The target was a DUF6197 family protein from Streptomyces, possibly one domain of a longer chain, and the binder was a minibinder of 76 residues. Every verdict on binding below is a prediction resting on a modelled score of the interface, and the structures are models too; nothing here was measured.

Target sequence: MTTVTAFRTFTEADTAAAVQIAVAEARFWQGPSGELATGEQVARHLDATLTVLSGRGWARVHGDPDPEPPVVDEAMSTKGLLLCLLRWVRDMARDSGPLTLMIAMMRAQDAAGDSDTSSVGGRVMDALLRARTGALYVSHTAWAEKQGRTFDEVRDVLETAAAFARTHGPATTAGA
Starting binder sequence: DDEVFRLFRLLHRLLRRFGDDYIIRIRLGDDRYYFLFRAGDNPDDDRLRFVRRNRYGLYAYDNRSRDFFYYYPYRR

The target's site was mostly helical, with three characters. Greasy side chains, L86, M102, I103, M105 and M106, offered nonpolar surface. Around them lay charge: R90, R94 and R107 were positive, D95, D110 and E145 negative. A more polar stretch held S115, S118, S119, G122, H140 and T141, and loops added P32, H62 to P65, Y137 and S139.

The starting binder met this with a helix and a sheet. L14, L15 and F18 on its helix packed on the target's L86, with L15 and F18 also reaching R90. On its strands, Y34, L36, V51 and L58 covered the target's methionines and I103, while R38 and R49 paired with D110 and R53 with E145. Near the binder's C-terminus, Y71 met the target's S118 and S119, and Y74 met S139 and T141. This design was the first running best.

The first variant combined R to Y at position 17, R to F at 25 and L to D at 36. Versus the running best, it was predicted to bind far worse, so it was dropped. R17, on the helix, had made only slight contact with the target's L83 and L86. R25, on the first strand, had hydrogen-bonded to H62 and to the backbone of G63, and L36, on the second, had packed on I103, M106 and R107. The variant's own pose was too uncertain to read. A likely contributor was L36D, which put a negative charge among greasy target residues, though the three changes were never separated.

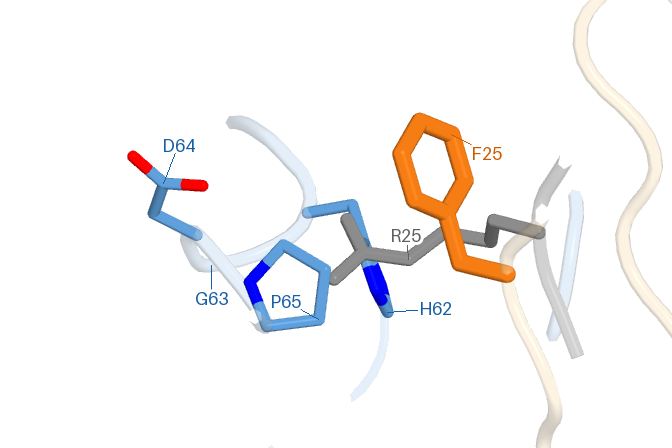
R25F on the binder, old side chain in gray and new in orange, with the target's H62, G63, D64 and P65 in blue. Here and below, any dashes link polar atoms that lie close in one sampled model; the description keeps to bonds found in a majority of the models.

Next came Y to E at position 22 with F to Y at 37. Basically, the pair pushed predicted binding sharply downward, and the running best stood. Y22, on the first strand, had packed on the target's R90, A93 and R94, and its backbone had hydrogen-bonded to R107; F37 had only grazed R107. No dependable new contacts could be read. Charge alone would have favored a glutamate beside those arginines, so the known contacts don't explain the loss.

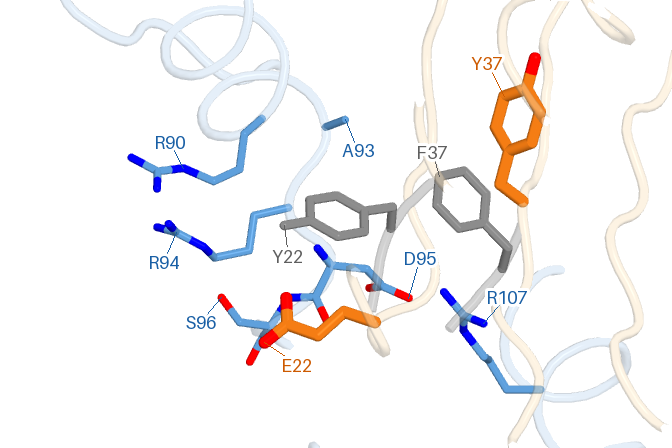
Y22E and F37Y on the binder, laid onto the earlier pose, near the target's R90, A93, R94, D95, S96 and R107.

The following variant paired L to I at position 15 with F to P at 18, both on the helix. Variant against running best on predicted binding: advantage to the running best, by a plain margin. L15 had packed on the target's L86 and R90, and F18 on L86, R87 and R90. The new pose couldn't be trusted. Losing the F18 ring probably hurt, since proline offers much less surface and also disturbs helices, but L15I could have contributed.

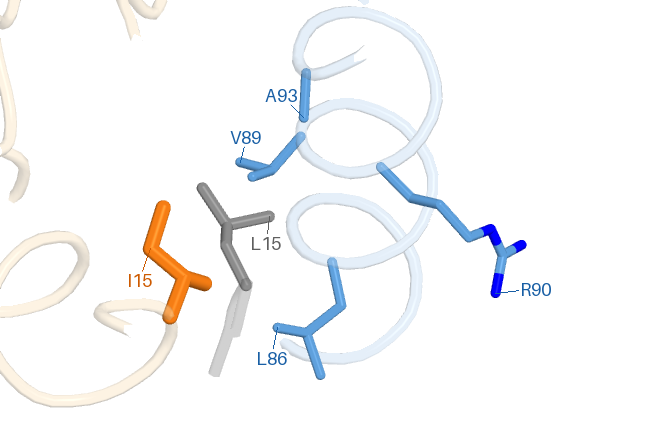
L15I on the binder's helix, with the target's L86, V89, R90 and A93.

R to L at position 17 was then tried with F to R at 69. The result was a binder that, compared to the running best, was predicted to grip the target about as firmly, and the running best was kept. Neither new side chain held a steady contact, and F69, on the last strand, gave up its packing on the target's P32. Elsewhere the binder's L48 began packing on S115, while its D41 came close to the like-charged D110. The gain at L48 may have offset the loss at P32.

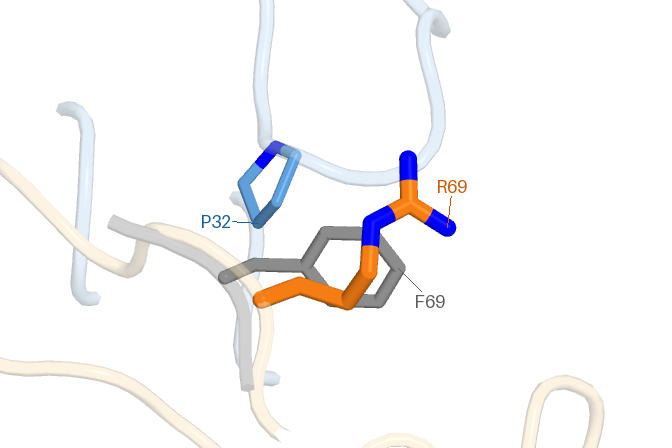
F69R on the binder's last strand, with the target's P32.

Three substitutions came together next: L to E at position 15, R to G at 38 and R to K at 49. Versus the running best, this variant was predicted to bind far worse and was set aside. L15 had packed on the target's L86 and R90. R38 had packed on D110 and formed a salt bridge with it, and R49 had shared that salt bridge while hydrogen-bonding to Q109. The new arrangement was unclear. Glycine has no charge to offer D110, which may account for part of the loss; lysine at 49 at least kept the positive charge.

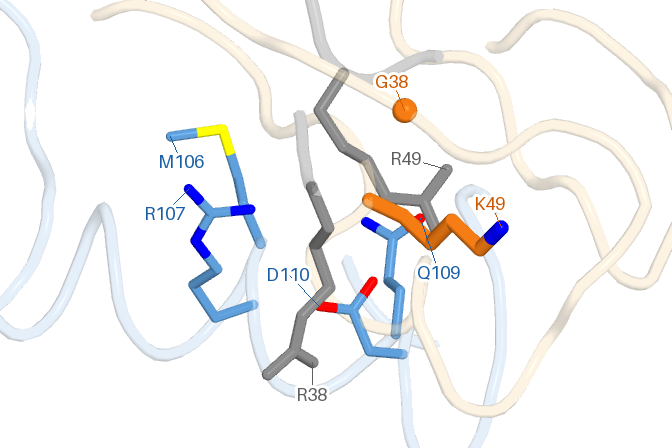
R49K and R38G on the binder, laid onto the earlier pose, near the target's M106, R107, Q109 and D110.

I to V at position 24 and Y to R at 71 followed. Basically, the two pushed predicted binding downward, clearly though not drastically, and neither was carried forward. I24 had made only light contact with the target's A93. Y71, on the last strand, had hydrogen-bonded to S118 and packed on S118 and S119. With no reliable new pose, the likeliest reading is that a charged arginine suited this neutral serine patch poorly.

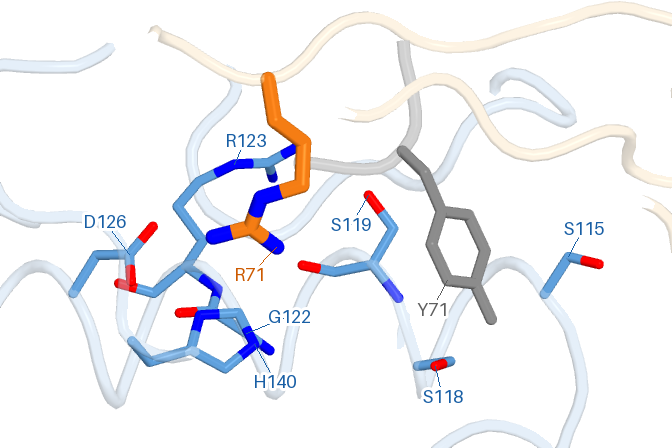
Y71R on the binder, laid onto the earlier pose, near the target's S115, S118, S119, G122, R123, D126 and H140.

Y22E returned, this time with D to A at position 20. Variant against running best on predicted binding: a large advantage to the running best. D20, in the loop before the first strand, had formed a salt bridge with the target's R94, which alanine cannot do. Y22 had covered R90, A93 and R94. The lost salt bridge offers a plausible partial reason, but Y22E had now been present in two poor variants, each time with a partner.

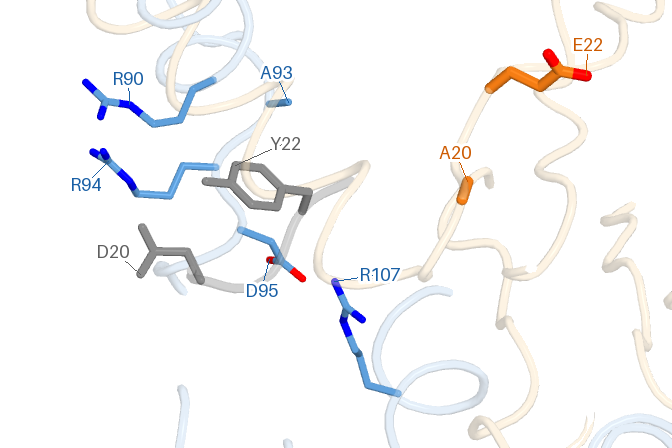
Y22E and D20A on the binder, laid onto the earlier pose, near the target's R90, A93, R94, D95 and R107.

L to V at position 58 was joined by Y to W at 72. This yielded a binder that, compared to the running best, was predicted to grip the target more firmly, and it became the new running best. V58 kept the packing on the target's M102. Position 72, on the last strand, had held no steady contact as tyrosine; as tryptophan it packed on M105, M106, S119, G122, H140 and T141, and its side chain hydrogen-bonded to the backbone of S119. Y71 lost its contacts with S118. The large aromatic surface of W72 probably drove the gain.

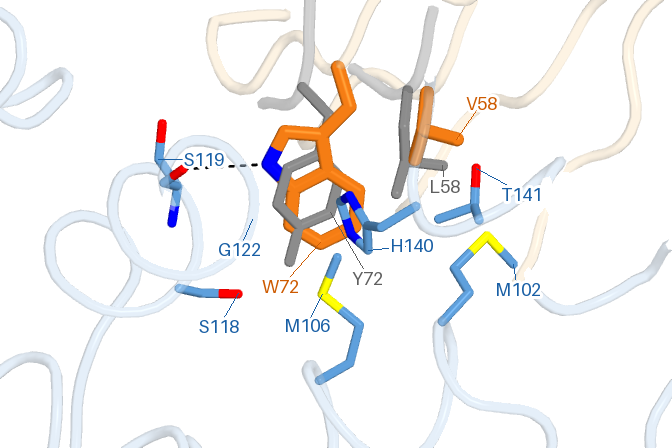
Y72W and L58V on the binder, with the target's M102, M106, S118, S119, G122, H140 and T141.

On that new background, D to E at position 20, Y to P at 34 and F to I at 69 were combined. Versus the running best, the trio was predicted to bind far worse, and it was discarded. D20 had paired with the target's R94, Y34 had packed on M102 and I103, and F69 on P32. No credible pose showed what replaced them. D20E kept its negative charge, so the lost aromatic ring at 34 is a likelier culprit, though not an isolated one.

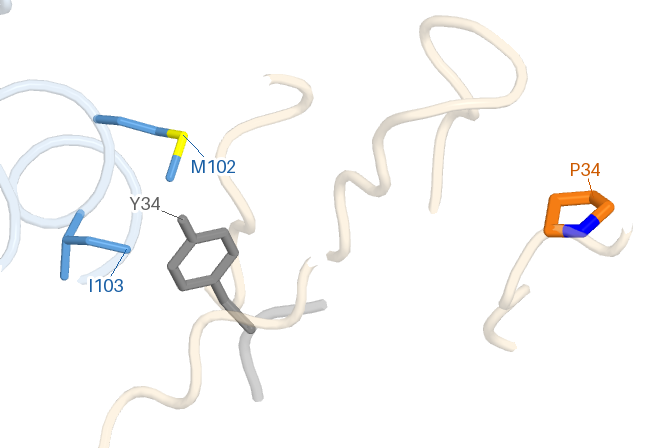
Y34P on the binder, laid onto the earlier pose, near the target's M102 and I103.

Y to S at position 22, R to K at 38 and Y to W at 70 were tried next. Basically, together they pushed predicted binding steeply downward, and the running best held. Y22 had packed on the target's R90, A93 and R94; R38 had paired with D110 despite sitting near the like-charged R107; Y70 had hydrogen-bonded to S118 and to the backbones of S118 and S119. The new contacts were unresolved. Lysine preserved the charge at 38, so the old contacts don't single out a cause.

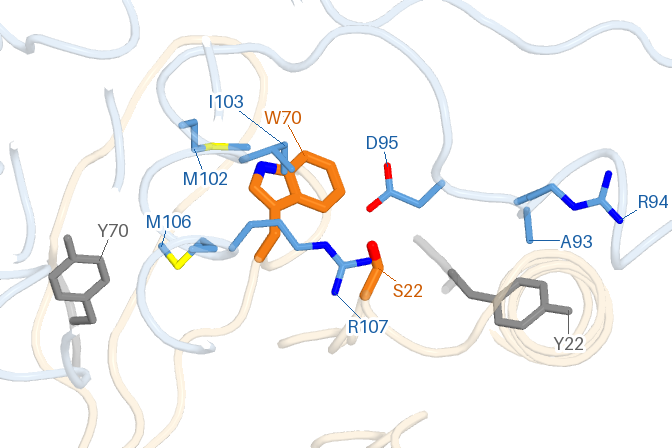
Y70W and Y22S on the binder, laid onto the earlier pose, near the target's A93, R94, D95, M102, I103, M106 and R107.

Back on the helix, L to V at position 14 was paired with L to Y at 15. Variant against running best on predicted binding: a large advantage to the running best. L14 had packed on the target's L86 and L15 on R90. The variant's placement was too doubtful to interpret. Both changes altered side-chain size, which may have upset the helix's fit, but the contacts can't say which mattered.

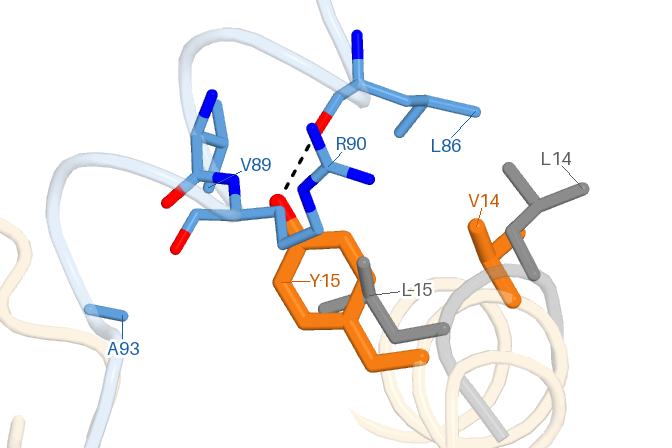
L15Y and L14V on the binder's helix, with the target's L86, V89, R90 and A93.

Y to Q at position 71 and R to Y at 75 came as a pair. The resulting binder, compared to the running best, was predicted to grip the target more firmly, and both changes were carried forward. Q71 hydrogen-bonded to the target's S118 and packed on S119, where Y71 had lately held nothing steady. Y75, in the C-terminal loop, extended R75's packing on Y137 to V138 and S139, and its backbone hydrogen-bonded to S139. W72 also gained packing on M102, while Y74 lost S139. A neutral polar side chain facing serines and an aromatic one facing Y137 are both reasonable matches.

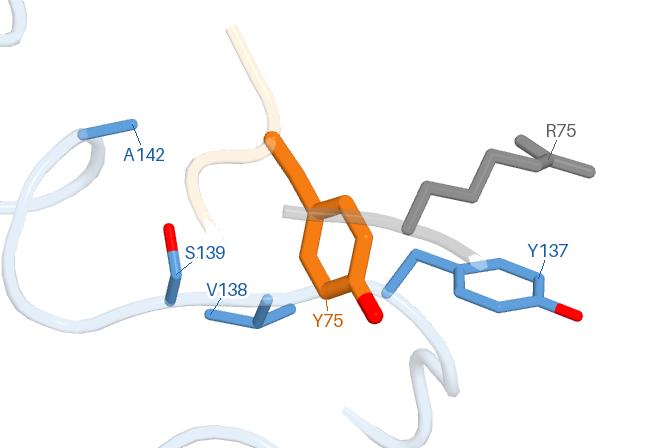
R75Y on the binder, with the old binder laid onto the new pose, near the target's Y137, V138, S139 and A142.

D to E at position 20, Y to S at 22 and Y to L at 70 were then combined. Versus the running best, this variant was predicted to bind better, and it took over as the running best. E20 kept the salt bridge with the target's R94. S22 kept the packing on A93 and the backbone hydrogen bond to R107, but gave up R90 and R94. Position 70 had no steady contact before or after. Y74 regained S139, while W72 lost its hydrogen bond to the backbone of S119 and P73 lost its contacts with S139 and T141. That balance doesn't clearly explain the gain.

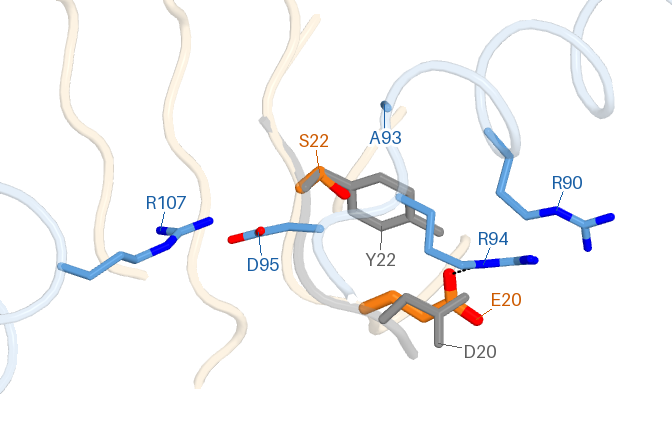
Y22S and D20E on the binder, with the target's R90, A93, R94, D95 and R107.

F to W at position 68 was next, alongside W to Y at 72. Basically, the pair pushed predicted binding far downward, and W72 stayed. F68 had no steady contact to lose. W72 had packed on the target's M102, M105, M106, S118, G122, H140 and T141, and its side chain had hydrogen-bonded to the backbone of S118. The new pose was not dependable, but tyrosine's smaller aromatic surface probably covered this region less well.

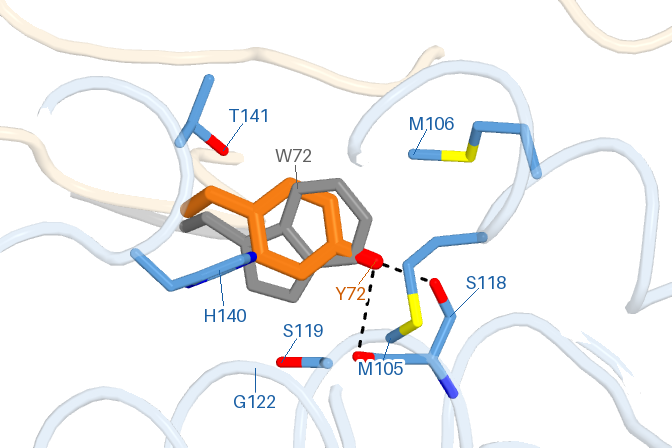
W72Y on the binder's last strand, with the target's M105, M106, S118, S119, G122, H140 and T141.

N to Q at position 63 was combined with Y to R at 74. Variant against running best on predicted binding: a large advantage to the running best. N63, in a loop, had touched nothing steadily, whereas Y74 had packed on the target's S139. What R74 did instead could not be established. Replacing a neutral aromatic side chain with a charged, nonaromatic one is the more likely source of the loss.

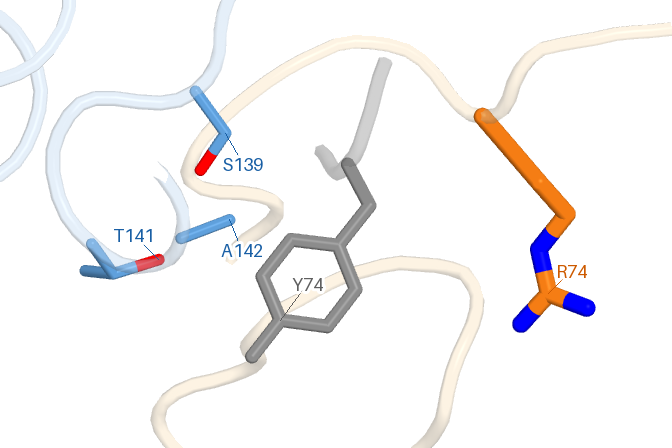
Y74R on the binder, laid onto the earlier pose, near the target's S139, T141 and A142.

W72Y came back with F to Y at position 37. The pair yielded a binder that, compared to the running best, was predicted to grip the target far less firmly. F37's backbone had hydrogen-bonded to the target's R107, and W72 had covered the methionines and the neighboring polar patch. The variant gave no readable contacts. The smaller ring at 72 again offers a plausible reason, although F37Y was not tested apart.

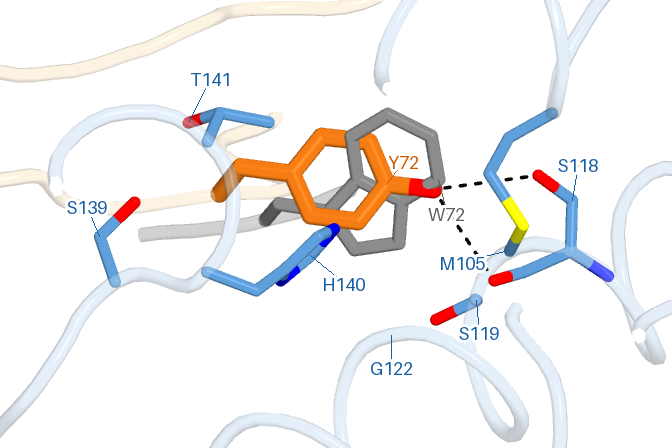
W72Y on the binder, with the target's M105, S118, S119, G122, S139, H140 and T141.

F to N at position 18 and Y to H at 74 were tried together. Versus the running best, they were predicted to bind far worse, and neither was kept. F18 had packed on the target's R90 and Y74 on S139. The pose again gave no firm replacement contacts. Asparagine removed the aromatic surface at 18, and histidine is smaller than tyrosine at 74; either could have contributed.

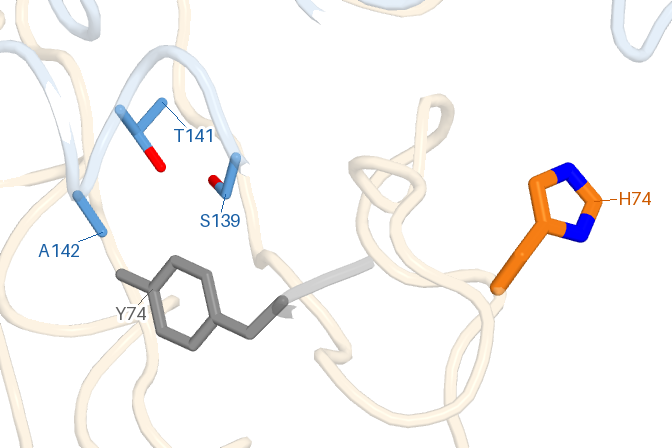
Y74H on the binder, laid onto the earlier pose, near the target's S139, T141 and A142.

The overall best was therefore the variant with D20E, Y22S and Y70L, built on L58V, Y72W, Y71Q and R75Y. It was predicted to bind far better than the starting design.

Final binder sequence: DDEVFRLFRLLHRLLRRFGEDSIIRIRLGDDRYYFLFRAGDNPDDDRLRFVRRNRYGVYAYDNRSRDFFLQWPYYR

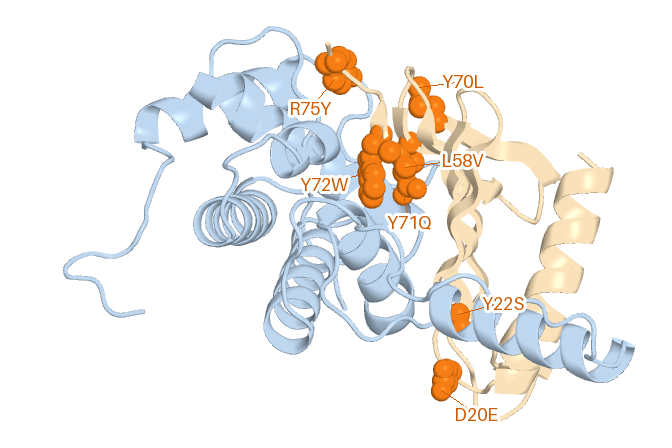
The whole final complex, with the target in pale blue, the binder in pale orange and the side chains that differ from the start as orange spheres.

The predictions favor a binder that covers the target's methionines with greasy and aromatic side chains. Position 72 carried the clearest lesson: tryptophan spanned M102, M105 and M106 and the polar residues beside them, and both variants that returned it to tyrosine fared far worse, each with a partner. Y34, L36, V51 and V58 filled out the same surface; proline at 34 and aspartate at 36 appeared only in poor combinations and are best avoided.

Around that core, charge should be matched. An acid at position 20 suits R94, and glutamate served in the best design. Arginines at 38, 49 and 53 face D110 or E145 and are worth keeping, though no change at 38 or 49 was tested alone. R25 is worth keeping for its hydrogen bonds around H62. At 22, serine worked in the best design but also appeared in a poor one, while glutamate appeared only in poor ones.

Near the C-terminus, a neutral polar side chain such as glutamine at 71 suits the serines better than arginine appeared to. Tyrosines at 74 and 75 suit S139 and Y137; arginine and histidine at 74 both came with large losses. On the helix, L14, L15 and F18 are safest left alone, since every combination that altered them was predicted to be worse. Position 69 looks more forgiving: trading its phenylalanine for arginine, alongside R17L, left predicted binding about level.